A short run of hydrophobic side chains at the end of a helix, bordered by charged residues and exposed backbone, poses a double chemical problem: a binder must cover the nonpolar surface while satisfying the polar groups around it. Here that surface belongs to a STAS domain-containing protein from Actinomycetota, and the binder is a nanobody. All structures and binding effects below are model predictions, not experimental findings.

Target sequence: MELIDHTAAAGTIRVDEQDGRTVVVLVGEVDAALRDEASATMARALISGDPVVVDTTHATFIDSSGIAFVLQLHLAAREAGIPVTLQDPHRVLRDVLEMIGMGDEFAAEPPLAVPEPA

Starting nanobody: DVQLVESGGGSVQAGGSLRLSCAASGKTLSSYVYGWFRQAPGKEREGVAAGSLKFGVTYYADSVKGRFTVSLDNAENTVYLQMNSLKPEDTALYYCAAKTIGSSGVFDVKAYSYWGQGTQVTVSS

Predicted complex (target, then binder):
Amino acid sequence: MELIDHTAAAGTIRVDEQDGRTVVVLVGEVDAALRDEASATMARALISGDPVVVDTTHATFIDSSGIAFVLQLHLAAREAGIPVTLQDPHRVLRDVLEMIGMGDEFAAEPPLAVPEPA
Amino acid sequence: DVQLVESGGGSVQAGGSLRLSCAASGKTLSSYVYGWFRQAPGKEREGVAAGSLKFGVTYYADSVKGRFTVSLDNAENTVYLQMNSLKPEDTALYYCAAKTIGSSGVFDVKAYSYWGQGTQVTVSS
């Protein structure tokens, strides 16, 4: 018997603005517990209009609802003319996308440079 | 081009509510992102809330989240800002604005091409 989520999520979705891009950062376990964060992220990206980067560097697990979020964001952004790229260095997302026949849906984004102090 | 006309401003006591309206010219609601901005005396104009009818999404500044609601009425070609639990810090001239879908910047004033004249909201202690 497993108890229902105690309101504490094991992951997060957040938005960082960097260099004129909307960076959607997926952290930890990305699942249905993050539905509110996912909705807010979708709204931010589509209203902002900046190019989007989906960054899975710190994601440890993405289930079917997390995959659906990323694909829905991709579809809506494409309709709005907003480019979407993927930074997925550990292949957390790409391995799943390839398994379901969607491995070429996203262009790769190289890792973001760490800003040097002036 | 789109013409925007705000109305519904006024004076209320803290804790009160007001509903602002922004009438847009033509049948333009689905073609633009609509934003609400405000400017308090001595401060820069800041974004408050925005919505896209096309994608059915809204977005809010942290300072108003949970208190303010944007809605877009396609039949009336009008954008609304419902403001609840008003605070003296919400006192400002409120502007309706529009930008092209996909144009960069959620609350970047320069991204918004069309502006209304503003409507004053005053919240007293």

Residues are numbered sequentially along each chain, without an antibody numbering scheme. Initially, the binder's CDR2 loop lies against target Ala43, Arg44, Leu46 and Ile47 and reaches Ala80 on another helix, while CDR3 hydrogen-bonds around target Ser48 and Asp50. Each design is built on, and compared with, the best so far, called the reference. Mutations always name binder residues.

The first design is p.Val33Pro/p.Phe55Tyr/p.Ile101Met. Val33 in CDR1 rests on target Ile47, Phe55 in CDR2 covers Leu46, Ala76, Glu79 and Ala80, and Ile101 in CDR3 meets Ala80. Once these mutations are made, the predicted interaction is greatly strengthened, and this becomes the reference. Tyr55 keeps Leu46 and Ala80, Pro33 grazes Ile47, and Met101 has no stable partner. Binder Tyr59 gains contact with target Ala40 and a hydrogen bond to Arg44, while Ser103 replaces Ser104 in side-chain bonding to target Asp50. The binder seems to settle differently, though no single mutation can be credited.

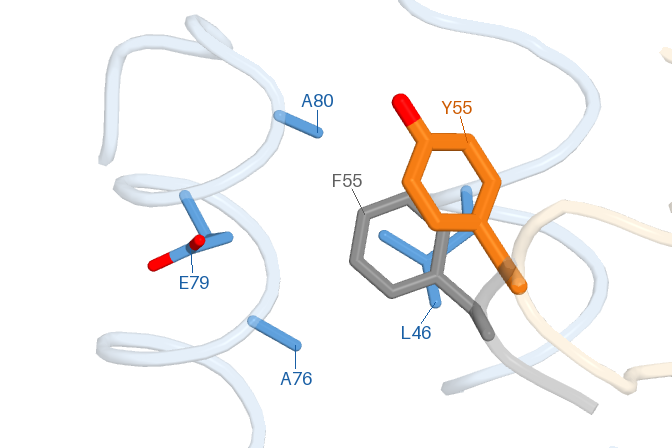
Position 55 in p.Phe55Tyr, with the old side chain gray, the new one orange, and target Leu46, Ala76, Glu79 and Ala80 blue. Only one of the repeated predictions is pictured each time, with dashes for its possible hydrogen bonds; a bond that most other predictions lack is treated as absent in the text.

In p.Pro33Val/p.Val57Ile/p.Ser104Gly, the outgoing Val57 sits against target Ala43, Leu46 and Ile47, Pro33 brushes Ile47, and Ser104 bonds through its backbone to Ser48 and Asp50. Predicted affinity weakens sharply. The model cannot place the binder reliably, so new contacts are unknown. Isoleucine's extra carbon may crowd the helix, or restoring Val33 may undo the new seating.

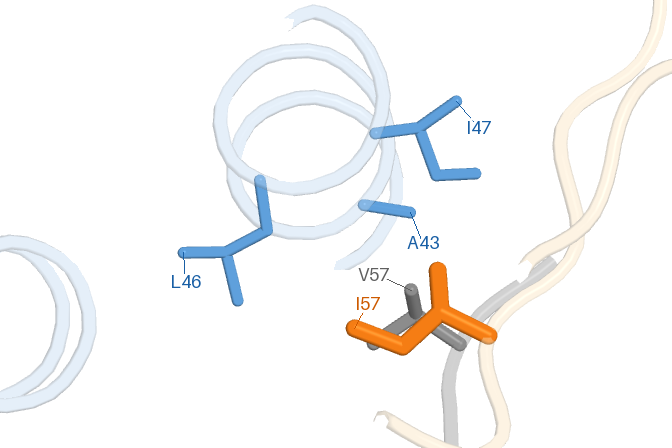
The p.Val57Ile mutation beside target Ala43, Leu46 and Ile47.

Next, p.Tyr55Asp/p.Thr58Ala/p.Tyr59Met alters CDR2, where Tyr55 covers target Leu46 and Ala80, Thr58 skims Ala43, and Tyr59 engages Ala40 and Arg44. The model expects binding to fall steeply. No dependable pose emerges. Aspartate would bring charge to a nonpolar patch, and methionine lacks tyrosine's ring and hydroxyl; either could be responsible.

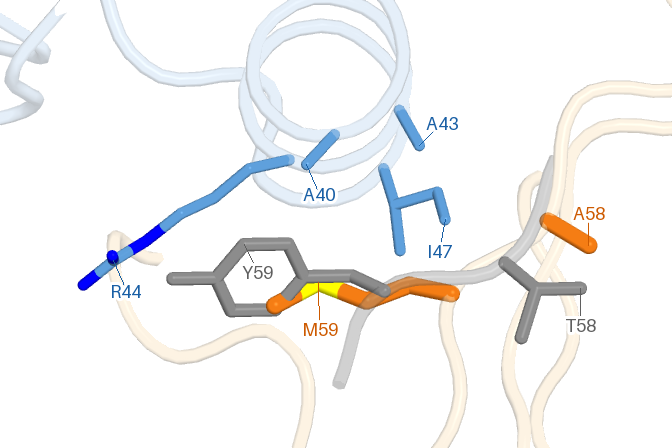
The p.Tyr59Met/p.Thr58Ala mutations with target Ala40, Ala43, Arg44 and Ile47.

The design p.Leu53Ala/p.Ser103Ala/p.Ser104Gly replaces Leu53, which has no regular target contact, Ser103, which hydrogen-bonds to target Asp50, and Ser104, whose backbone binds Ser48 and Asp50. Under these mutations, computed affinity moves upward, and all three are carried forward. Ala53 stays clear of the target, Ala103 leans on Asp50, and Gly104 keeps the backbone bonds, which need no side chain. Smaller residues may help the loop fit. Gly104 also appeared in the second design, so it was probably not the sole problem there.

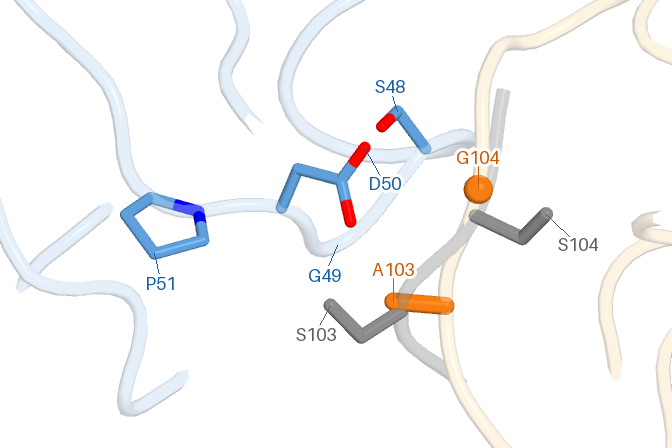
The p.Ser104Gly/p.Ser103Ala mutations near target Ser48, Gly49, Asp50 and Pro51.

With p.Tyr59Phe/p.Ala103Arg/p.Phe107Gln, the positions involved are Tyr59 on target Ala40 and Arg44, Ala103 on Asp50, and Phe107 at the fringe of Glu17. The binder ends up binding much worse in the prediction. Its placement is uncertain. Phenylalanine lacks the hydroxyl available for bonding to Arg44, and arginine, although opposite in charge to Asp50, may be too bulky here.

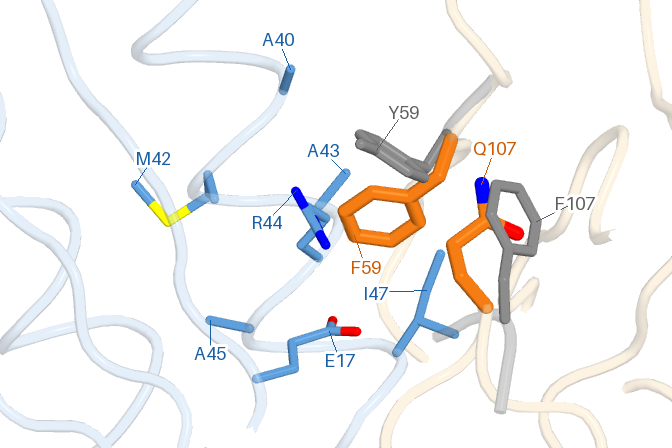
The p.Tyr59Phe/p.Phe107Gln mutations laid onto the earlier pose, with target residues including Glu17, Ala40 and Arg44.

In p.Tyr55Phe/p.Ala103Ser/p.Ala111Ser, Tyr55 starts on target Leu46 and Ala80, Ala103 on Asp50, and Ala111 without a partner. Once the changes are made, the modelled interaction is essentially preserved, and the reference stays. Phe55 covers the same residues, Ser103 regains its hydrogen bond, and Ser111 remains unengaged. The ring at 55 therefore seems to matter more than its hydroxyl, and either small residue appears acceptable at 103.

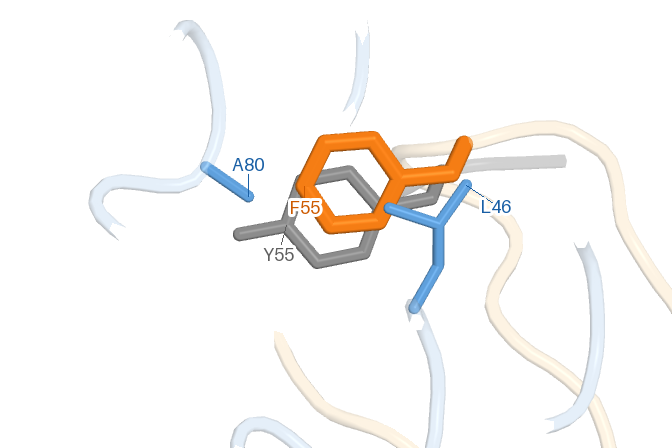
The p.Tyr55Phe mutation against target Leu46 and Ala80.

The design p.Pro33Met/p.Ala50Tyr/p.Gly104Asn changes Pro33 and Ala50, both beside target Ile47, and Gly104, backbone-bonded to Ser48 and Asp50. This combination greatly weakens predicted affinity. The model finds no convincing arrangement. Every replacement is larger, so the space that receives Ile47 may be filled, or CDR3 pushed away.

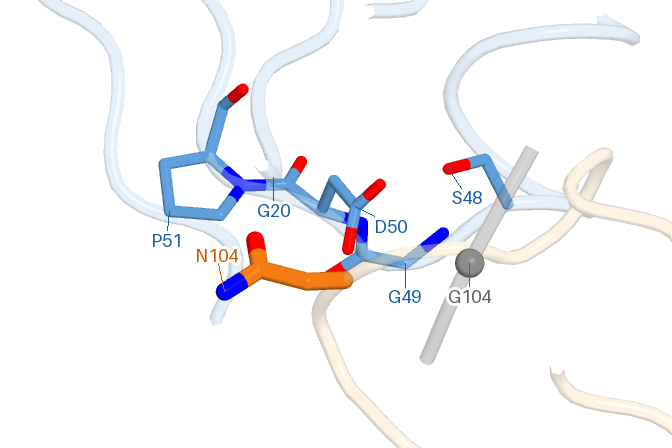
The p.Gly104Asn mutation laid onto the earlier pose, near target Ser48, Gly49 and Asp50.

For p.Val57Tyr/p.Tyr59Ile/p.Gly104Trp, which replaces Val57 and Tyr59 along the target's Ala40 to Ile47 stretch and Gly104 at Ser48 and Asp50, the model expects binding to drop a long way. No pose is trustworthy enough to read. Large rings now occupy two compact positions while the ring beside Arg44 is gone, plausibly spoiling the fit.

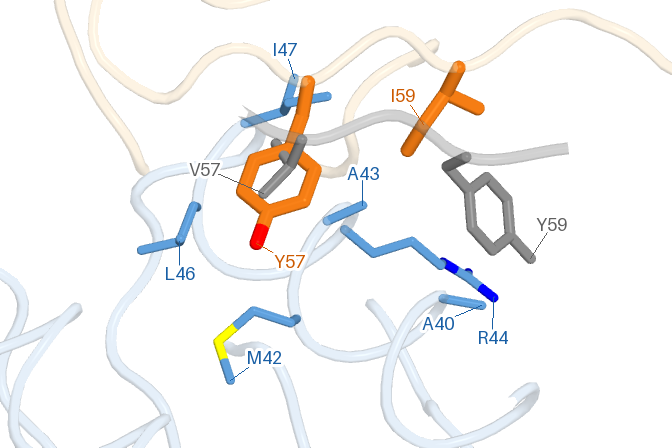
The p.Val57Tyr/p.Tyr59Ile mutations with target residues including Ala43, Arg44, Leu46 and Ile47.

Next comes p.Pro33Leu/p.Thr58Ser/p.Val106Thr. Pro33 and Thr58 touch the target helix only lightly, whereas Val106 lies on Arg44 and Ile47 and bonds through its backbone to Glu17. Under these mutations, predicted affinity moves far downward. The binding mode is unresolved. Threonine matches valine's shape but would put a hydroxyl by nonpolar Ile47, and leucine may crowd that same residue.

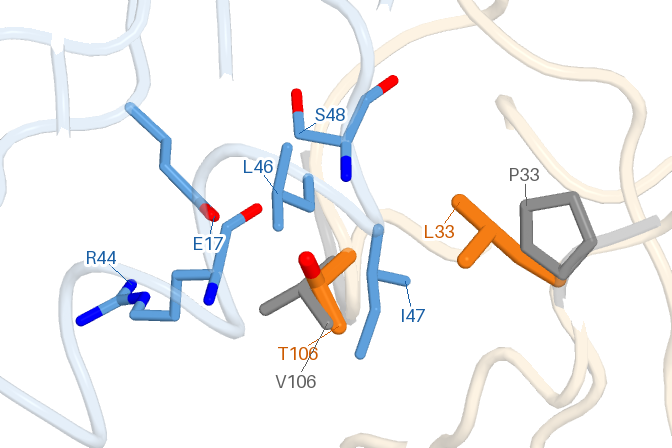
The p.Val106Thr/p.Pro33Leu mutations laid onto the earlier pose, with target residues including Glu17, Arg44 and Ile47.

In p.Tyr55Val/p.Gly105Asn/p.Val106Asn, Tyr55 initially covers target Leu46 and Ala80, Gly105 skims Glu17, Ser48 and Asp50, and Val106 meets Glu17, Arg44 and Ile47. The binder is predicted to end up binding far worse. No reliable complex is obtained. Valine may be too short to bridge the two helices, while the asparagines add bulk at 105 and polarity beside Ile47.

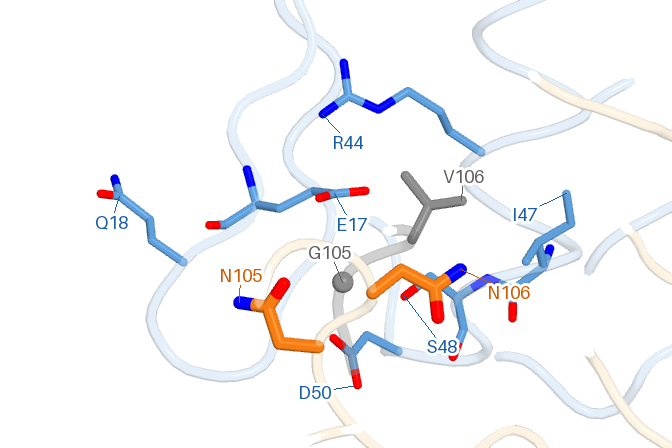
The p.Val106Asn/p.Gly105Asn mutations laid onto the earlier pose, near target Glu17, Arg44, Ile47 and Ser48.

The design p.Thr28Ser/p.Lys110Ser/p.Ser113Ala changes one CDR1 and two CDR3 residues, none in lasting contact with the target. Once they are replaced, the computed interaction is strengthened, and this becomes the reference. The new residues do not engage the target either, so their contacts cannot explain the gain; an effect on loop shape is possible. In this model, binder Met101 rests on target Gly49 and Gly102 pairs its backbone with Ser48.

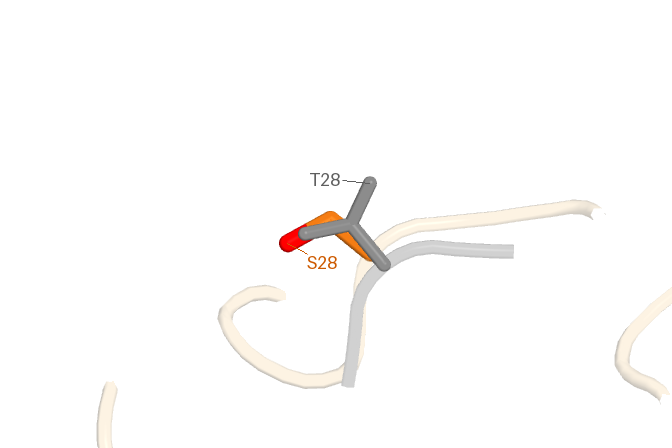
The p.Thr28Ser mutation, with no target residue close enough to draw.

With p.Met101Phe/p.Gly104Arg/p.Val106Leu, CDR3 changes at Met101 on target Gly49, Gly104 at Ser48 and Asp50, and Val106 at Glu17 and Ile47. The set markedly weakens modelled affinity. Arg104 lies across Gly49, Asp50 and Pro51, Leu106 touches Arg44 and Ile47, and Phe101 finds no partner. The backbone bonds from 102, 104 and 106 disappear, as does Pro33's contact with Ile47, although Gly105 gains a bond to Ser48. Added bulk seems to displace the loop, trading hydrogen bonds for less useful surface contact.

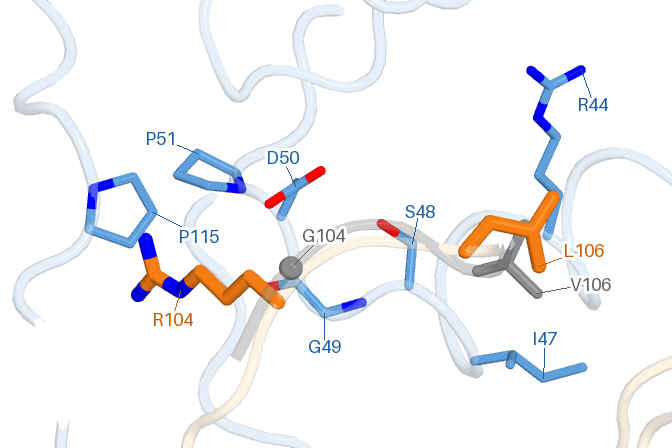
The p.Gly104Arg/p.Val106Leu mutations, with the old binder laid onto the new pose, near target Arg44 and Ile47 through Pro51.

In p.Ser52Val/p.Tyr55Pro/p.Gly105Ala, Ser52 begins at the edge of target Ile47, Tyr55 on Leu46 and Ala80, and Gly105 loosely beside Glu17, Ser48 and Asp50. The model expects binding to fall. Val52 now presses on Ile47 and Ala105 on Glu17, but Pro55 reaches only Leu46. Binder Tyr59 gains contact with Ala43 while losing its hydrogen bond to Arg44, and Val106 loses its bond to Glu17. The added packing apparently cannot repay these losses.

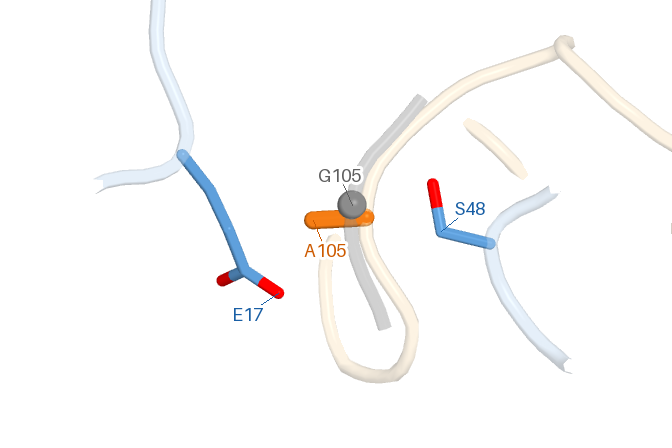
The p.Gly105Ala mutation beside target Glu17 and Ser48.

The design p.Val57Tyr/p.Thr58Phe/p.Met101Gln replaces Val57 on target Ala43, Leu46 and Ile47, Thr58 at the margin of that helix, and Met101 on Gly49. Under it, predicted affinity moves sharply downward. Tyr57 reaches Met42, Ala43 and Leu46 and hydrogen-bonds to Gln72, but leaves Ile47. Phe58 only brushes Ala43, Gln101 is unengaged, and binder Gly102 loses its bond to Ser48. The new hydrogen bond seems a poor exchange for the original fit.

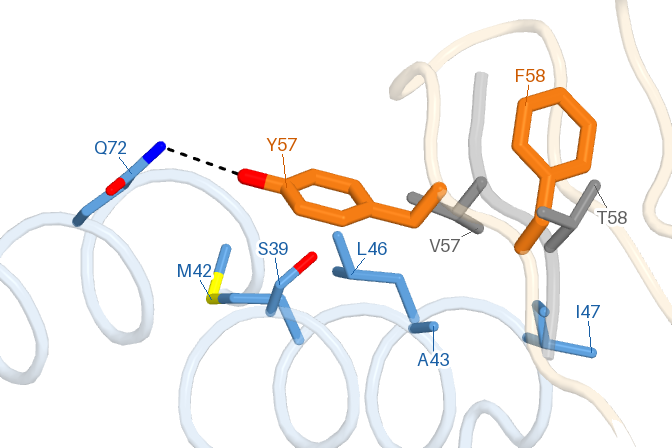
The p.Val57Tyr/p.Thr58Phe mutations with target residues including Met42, Ala43, Ile47 and Gln72.

As for p.Tyr59Ala/p.Gly104Arg/p.Gly105Ser, which replaces Tyr59 at target Ala40 and Arg44 and the two glycines beside Ser48 and Asp50, the binder ends up with far worse predicted binding. The model settles on no credible pose. Removing the ring and enlarging the glycines probably disturbs both CDR2 and CDR3 contacts.

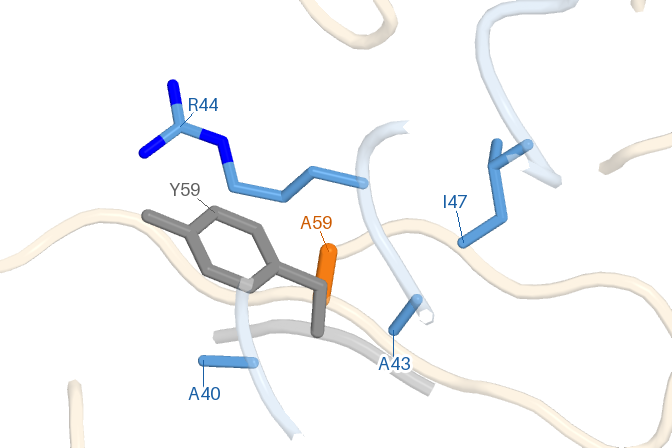
The p.Tyr59Ala mutation near target Ala40, Ala43, Arg44 and Ile47.

The best design overall is the eleventh, which also carries the mutations of the first and fourth. It is predicted to bind far better than the start, with a confidently modelled interface.

Final nanobody: DVQLVESGGGSVQAGGSLRLSCAASGKSLSSYPYGWFRQAPGKEREGVAAGSAKYGVTYYADSVKGRFTVSLDNAENTVYLQMNSLKPEDTALYYCAAKTMGAGGVFDVSAYAYWGQGTQVTVSS

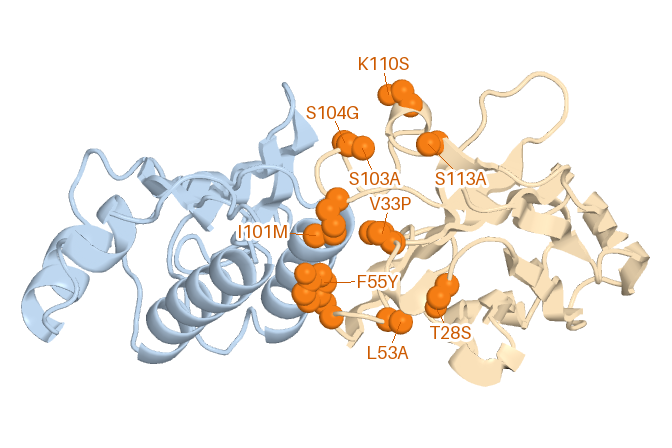
The final complex, with the target pale blue, the binder pale orange, and side chains that differ from the start as orange spheres.

For this target, the predictions favor surrounding its Ile47 with compact nonpolar side chains: binder Pro33, Ala50, Val57 and Val106. They favor an aromatic ring at 55, tyrosine or phenylalanine, across target Leu46 and Ala80, and tyrosine at 59 for packing on Ala40 and hydrogen bonding to Arg44. In CDR3, Lys99 bonds to the target backbone at Ile47 and Ser48, Met101 rests on Gly49, and the backbones of Gly102, Gly104 and Val106 reach Ser48, Asp50 and Glu17. Small residues suit this loop, with alanine or serine at 103 and glycine at 104 and 105.

The predictions disfavor extra bulk around target Ile47 or at binder positions 103 to 105, polar residues at 106, loss of the ring at 55, and replacement of Tyr59. Because mutations always arrive in groups, these preferences are inferences from recurring patterns.